# Designing a minibinder against FliJ

The target is the flagellar export protein FliJ from Paracoccaceae.

Target sequence: MDKQLVALRNLTGLVLDAERMKLQQIIKAEQDLAKQVAELDRESNKRAAQLLAKGGMDTALLAGADLRWQNWVQQQKRSLNTRRSAILAKQEEQRLKAQKAFGQAEAVARLLEKSAEEARLKSGRA

Starting binder sequence: MSLLEILKVVKEIAEDAIEQAKSMIDEAAEGGDDDDAEEGEEILAELEDLKSDVIEAIREQEAA

Folding the sequences together gives this model.
Amino acid sequence: MDKQLVALRNLTGLVLDAERMKLQQIIKAEQDLAKQVAELDRESNKRAAQLLAKGGMDTALLAGADLRWQNWVQQQKRSLNTRRSAILAKQEEQRLKAQKAFGQAEAVARLLEKSAEEARLKSGRA
Amino acid sequence: MSLLEILKVVKEIAEDAIEQAKSMIDEAAEGGDDDDAEEGEEILAELEDLKSDVIEAIREQEAA
């Protein structure tokens, strides 16, 4: 019984490790998309600061190019944030799988502890 | 040993662990130890969930 229970603890531990690794991969993917959105925001702010620094010179050509670029930025952010929403849903699914695997591994570990303590008390070990 | 045979062995081990948890709950309840009985019930619930996952894995393997 204890040898088989040790094997079950090891197996449930390996499953937990795999589910946690999958979760970390999904978290990293979302973080990478969040960084891309932040980078677009930084470039947008940098461009706005550059336009203000020109002091109101003739900007008719700059205004047209700026509008096209701002539309492109907003389109990219919308696409990235849509992808982030989908990834966040997968992240929650994977978090629940990791939580379930943790509960199972913990239960097996606690049962093994109680079995080993009962054996020690019955054997009278010091 | 095939994957299916391994899964069936794991199912038997989970079933034995479930019976051990039930015995712990019964002993705790007879002794009036509510904390041990509650811990046993938590362990049992997780073991039943583990057994259910193993049964599903067996079904998937048999369909392959």

Every structure and every change in binding described here is predicted, not measured.

## Helix 1 and the target's N-terminus

For the I13Y/D16Q variant, predicted binding to the target improves. On binder helix 1, Y13 keeps the isoleucine's contacts with target Q4 and L8 and also reaches A7. Q16 trades packing against target M1 for a hydrogen bond to Q4, while binder V10 slips away from target L11. The broader ring or the new bond could explain the gain. This variant becomes the current lead.

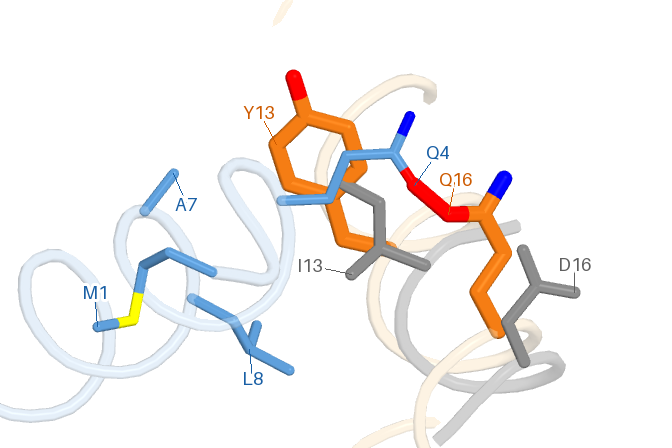
I13Y/D16Q beside target M1, Q4, A7 and L8, with old side chains in gray, new ones in orange and target residues in blue. Dashes in these pictures mark polar contacts in a single prediction; a bond that most other predictions lack is treated as absent in the text.

## Helix 2 and neighboring helix 1 positions

Introduced into the binder, L47P/L50F gives a predicted affinity that is severely compromised. In the lead, L50 rests against target L8, T12 and Q104, and L47 grazes V108 and L111. The variant cannot be placed reliably on the target. Proline probably disrupts helix 2, and phenylalanine may crowd the leucine's site.

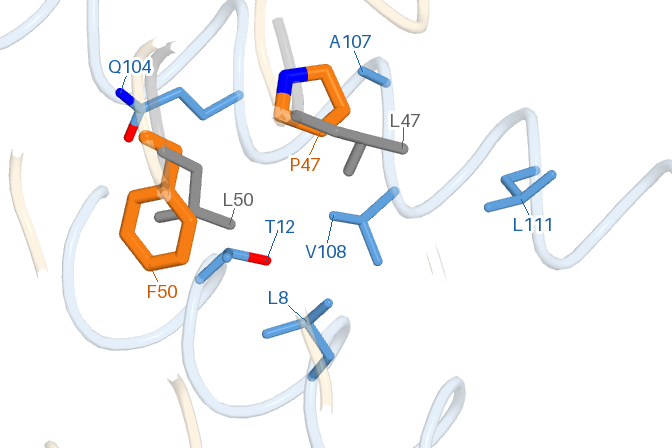
L47P/L50F, laid onto the lead's pose, with target L8, T12, Q104, V108 and L111.

When introduced into this binder, E27H/L50Y is predicted to impair binding greatly. H27 removes a negative charge near target E118, which should be harmless or helpful, yet no credible complex emerges. Suspicion falls on placing another aromatic ring at position 50, though the mutations are not separated.

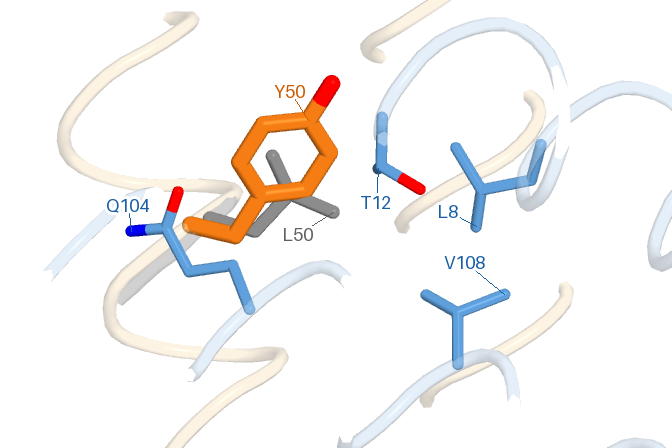
L50Y with target L8, T12, Q104 and V108.

Bearing the E46D/D53N substitutions, the binder is expected to bind less strongly. Binder E46 lies across target G103 and A107, while D53 forms a salt bridge with target K100 and a hydrogen bond to Q104. The variant's placement is uncertain, but the shorter D46 may cover less surface, and neutral N53 cannot form a salt bridge.

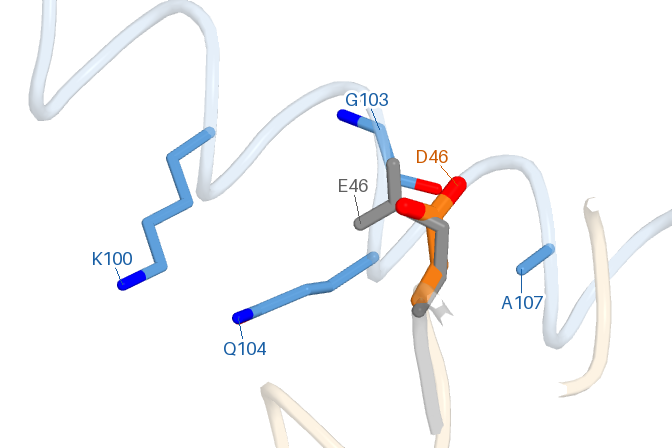
E46D with target K100, G103, Q104 and A107.

I'd call A17K/E46S a heavy loser for predicted binding. Binder A17 lightly touches target L5, L8 and L111, a nonpolar setting that probably suits a long, charged lysine poorly. Serine may also be too short to cover target G103 and A107. No dependable structure is available to test either idea.

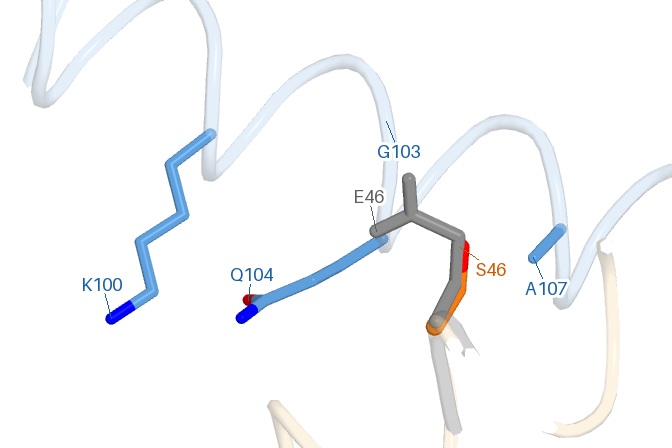
E46S, laid onto the lead's pose, with target K100, G103, Q104 and A107.

For the Q16V/A17G variant, binding probably persists about unchanged. V16 exchanges the hydrogen bond to target Q4 for packing against M1. G17 loses a faint contact with target L8, and binder L50 loses T12. These small shifts may roughly cancel, and the lead keeps Q16 and A17.

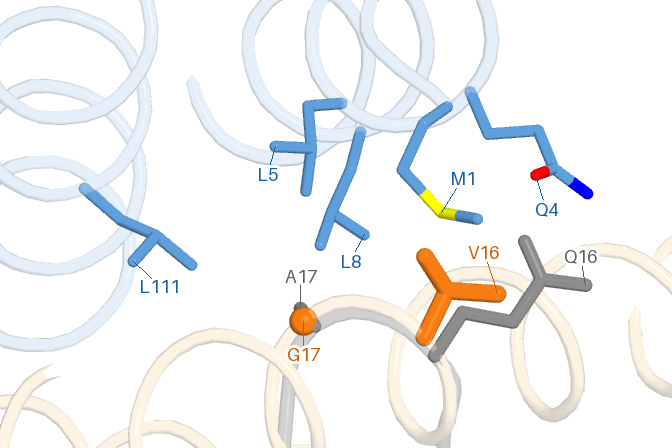
Q16V/A17G with target M1, Q4, L5, L8 and L111.

Introduced into the binder, M24F/I43M lowers the computed affinity. In the lead, M24 meets target L111 and K114, and I43 meets A107, R110 and K114. Changing the shape of both may spoil their shared fit, but without a trustworthy complex neither can be singled out.

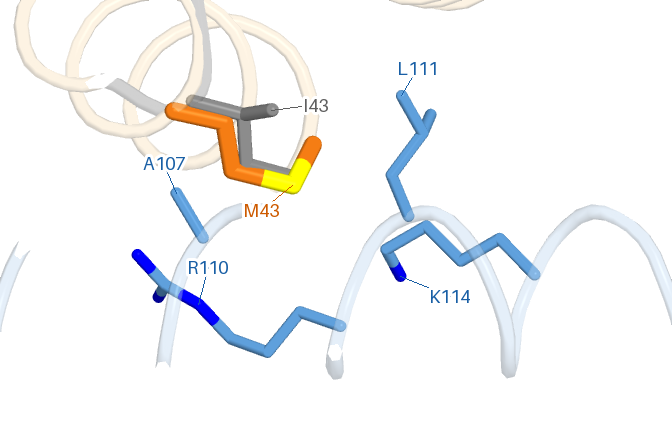
I43M with target A107, R110, L111 and K114.

When introduced into this binder, Y13N/L50Q sharply impairs modelled binding. Both original residues touch target L8, with Y13 also covering Q4 and A7, and L50 covering T12 and Q104. The variant finds no convincing position, plausibly because polar amides are poor partners for the target leucine.

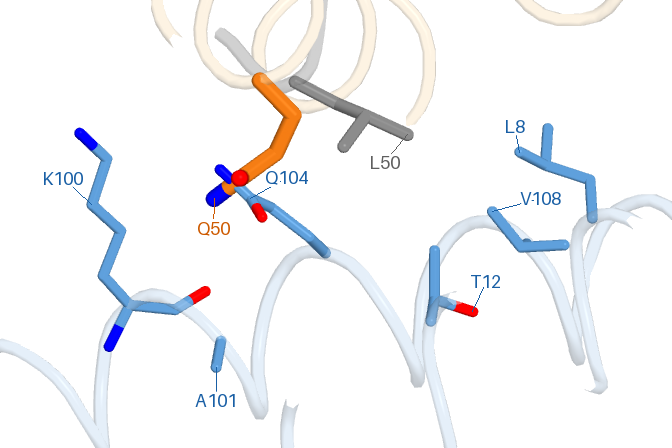
L50Q, laid onto the lead's pose, with target L8, T12, Q104 and V108.

Bearing L47Q/D49N/D53E, the binder is predicted to bind far less strongly. In the lead, D49 and D53 each pair with target K100 and hydrogen-bond to Q104. The mutations neutralize one acid, lengthen the other and put a polar group near target V108 and L111. Any of these could matter, and the new contacts remain unresolved.

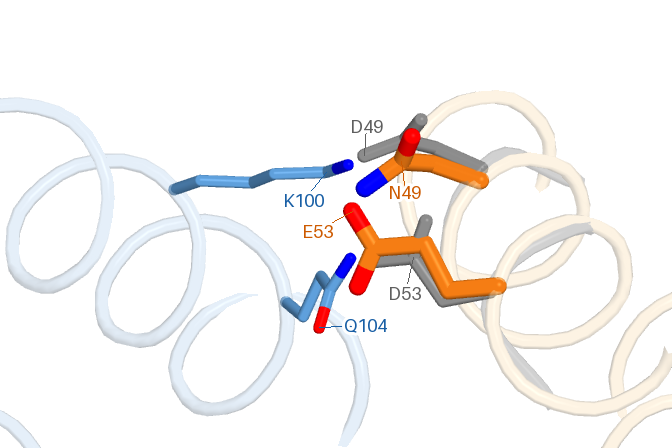
D49N/D53E, laid onto the lead's pose, with target K100 and Q104.

I'd call Q16R/L50T a major loss for expected binding. Arginine replaces the glutamine bonded to target Q4, and threonine is probably too short to span target L8, T12 and Q104. No reliable arrangement results. Larger, smaller and more polar replacements for L50 have all accompanied steep losses, suggesting that leucine fits this site closely.

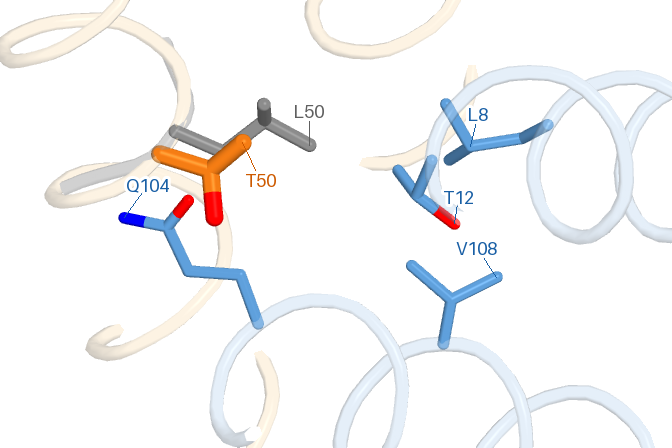
L50T with target L8, T12, Q104 and V108.

For the M24S/L47P variant, binding probably deteriorates badly. Serine lacks the methionine's reach toward target L111 and K114, and proline again removes a backbone hydrogen bond donor within helix 2. Either could explain the lack of a well-defined complex. The current lead remains I13Y/D16Q.

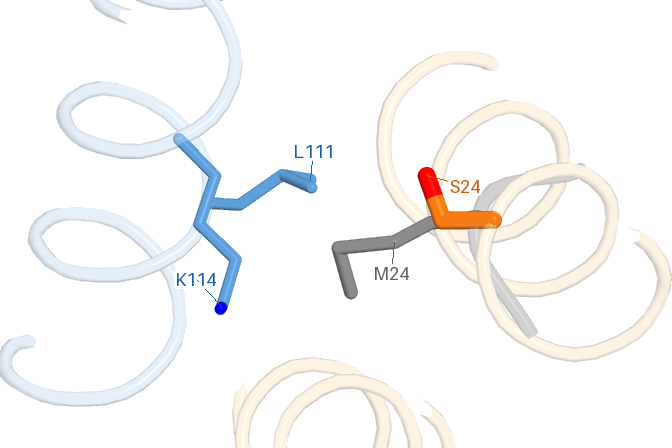
M24S, laid onto the lead's pose, with target L111 and K114.

## The surfaces around target L8 and K114

Introduced into the binder, V10Y/G40D gives a predicted affinity that is greatly improved. Where V10 only brushes target L8 and L11, Y10 lies against A7, L8 and L11. Position 40, previously without a steady partner, now forms a salt bridge with target K114. The ring appears to fill space that valine cannot reach, and the acid complements the lysine, so both may contribute. Both join the current lead.

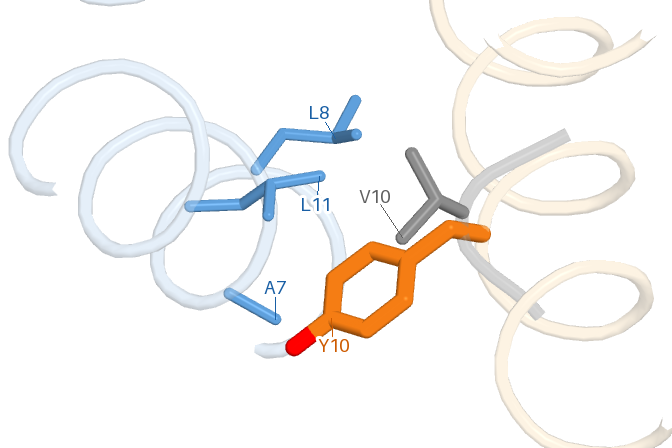
V10Y with target A7, L8 and L11.

When introduced into this binder, Q16K/E27D has essentially no effect on predicted binding. Q16 now hardly reaches target Q4, whereas K16 rests against M1 and Q4 without evident benefit. D27 leaves a negative charge near target E118, just as E27 does. Neither mutation is kept.

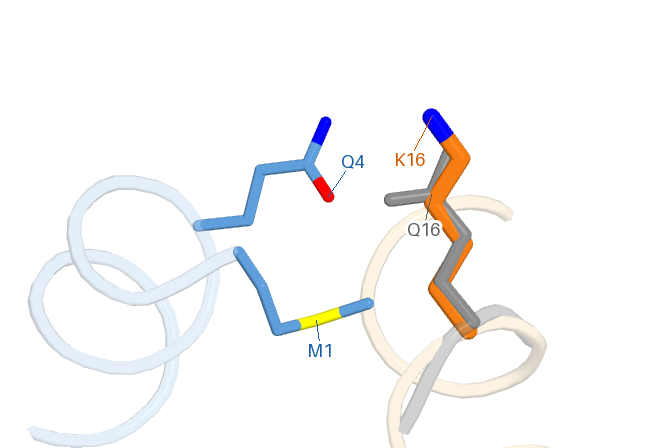
Q16K with target M1 and Q4.

Bearing Y13Q/A14I, the binder is expected to bind much less strongly. Q13 touches target L8 but gives up the tyrosine's packing against Q4 and A7, while I14 presses on L8, which alanine only skims. Binder Y10 shifts from target A7 to T12, L50 loses T12, and M24 gains S115. Uncovering A7 may be the main cost, or the bulkier I14 may displace its neighbors.

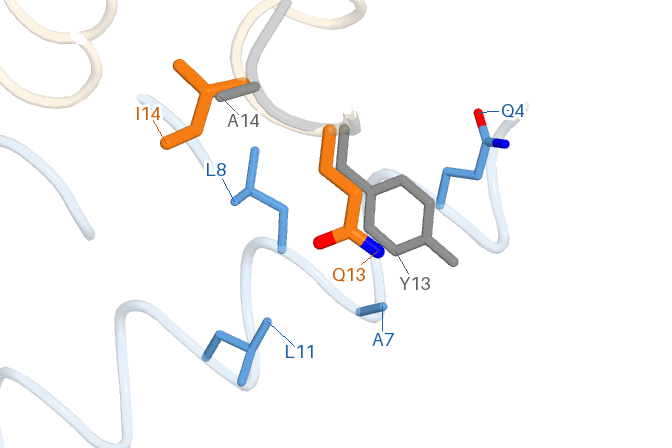
Y13Q/A14I with target Q4, A7, L8 and L11.

## Along the target's C-terminal helix

I'd call E46N/D53Y neutral for predicted binding. N46 still covers target G103 and A107 and adds a hydrogen bond to the G103 backbone. Y53 abandons target K100 and Q104 to rest against V15. Elsewhere, binder L47 gains target A107, while binder D36 and D49 lose their bonds to K114 and Q104, respectively. Gains seem to offset losses, and the lead stays as it is.

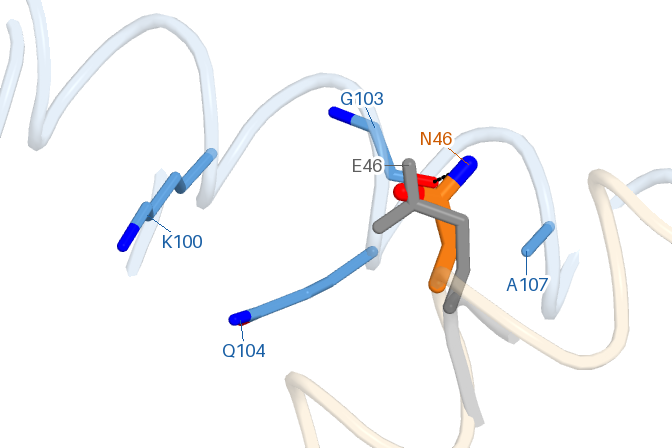
E46N with target K100, G103, Q104 and A107.

For the Q20K/M24F/D49S variant, binding probably improves. K20 gives up the glutamine's contact with target L111 and hydrogen bond to S115. It instead touches M1 and forms a salt bridge with E118, despite the like charge of target K122 nearby. F24 retains target L111 and K114 and extends to S115 and E118, while S49 preserves the hydrogen bond to Q104. Binder I43 gains target L111, although binder D36 and E39 lose salt bridges to K114.

M24F also appears in the weaker M24F/I43M variant, so either I43M causes that loss or the ring's value depends on its neighbors. Q20K, M24F and D49S all enter the current lead.

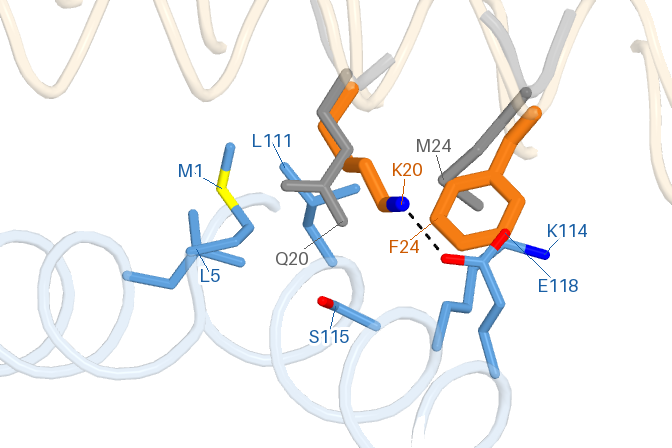
Q20K/M24F with target M1, L111, K114, S115 and E118.

## The contacts at target A7 and R110

Introduced into the binder, Y13V/A14K/E39A gives a computed affinity that is far lower. Valine is unlikely to match the tyrosine's coverage of target Q4, A7 and L8, and K14 would bring a charge near L8. A39 cannot keep the glutamate's salt bridge with target R110. With no secure placement for the variant, these explanations remain tentative, and it is set aside.

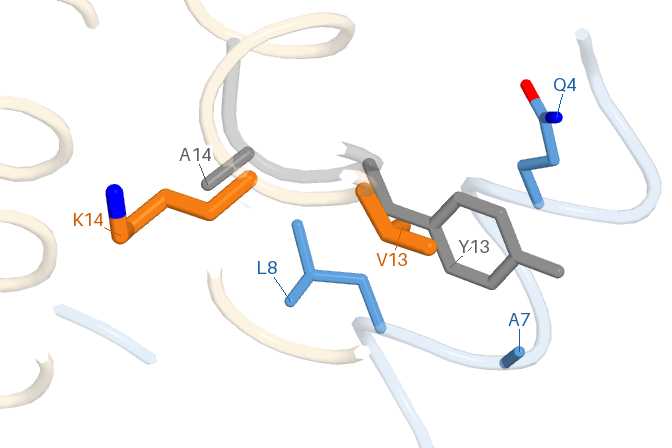
Y13V/A14K with target Q4, A7 and L8.

## The whole interface

The best design carries V10Y/I13Y/D16Q/Q20K/M24F/G40D/D49S. Its complex is modelled with confidence, and it is predicted to bind far better than the starting binder.

Final sequence: MSLLEILKVYKEYAEQAIEKAKSFIDEAAEGGDDDDAEEDEEILAELESLKSDVIEAIREQEAA

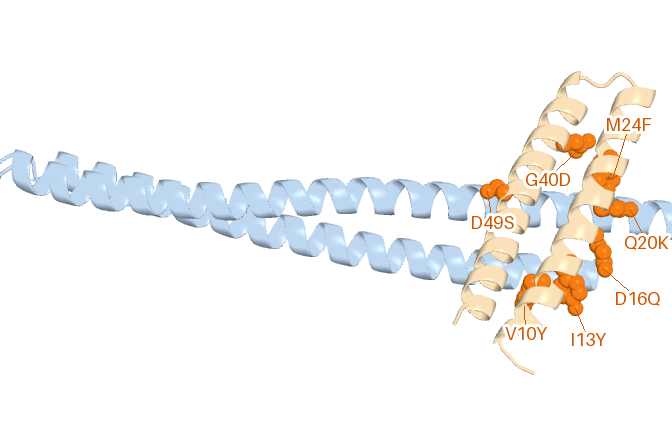
The final complex, with the target in pale blue, the binder in pale orange and side chains that differ from the start as orange spheres.

The predictions favor broad nonpolar coverage of both target helices. Tyrosines at binder positions 10 and 13 cover target A7, L8 and L11, while F24 and I43 gather around target L111. Binder L50 spans target T12 and Q104, and position 46 seems to need enough length to cover G103 and A107 or a compensating hydrogen bond.

Around this core, the favored residues complement the target's charges: binder K20 with target E118, E39 with R110, D40 with K114 and D53 with K100. The last pair appears dispensable when other contacts are gained. Serine at position 49 is enough to bond with target Q4's counterpart on the other helix, Q104, and position 16 tolerates varied side chains.

The predictions argue against replacing L50, shrinking Y13, putting proline or glutamine at position 47, and placing lysine at 14 or 17 beside the target's leucines. Because every variant combines mutations, these preferences for individual positions are inferences.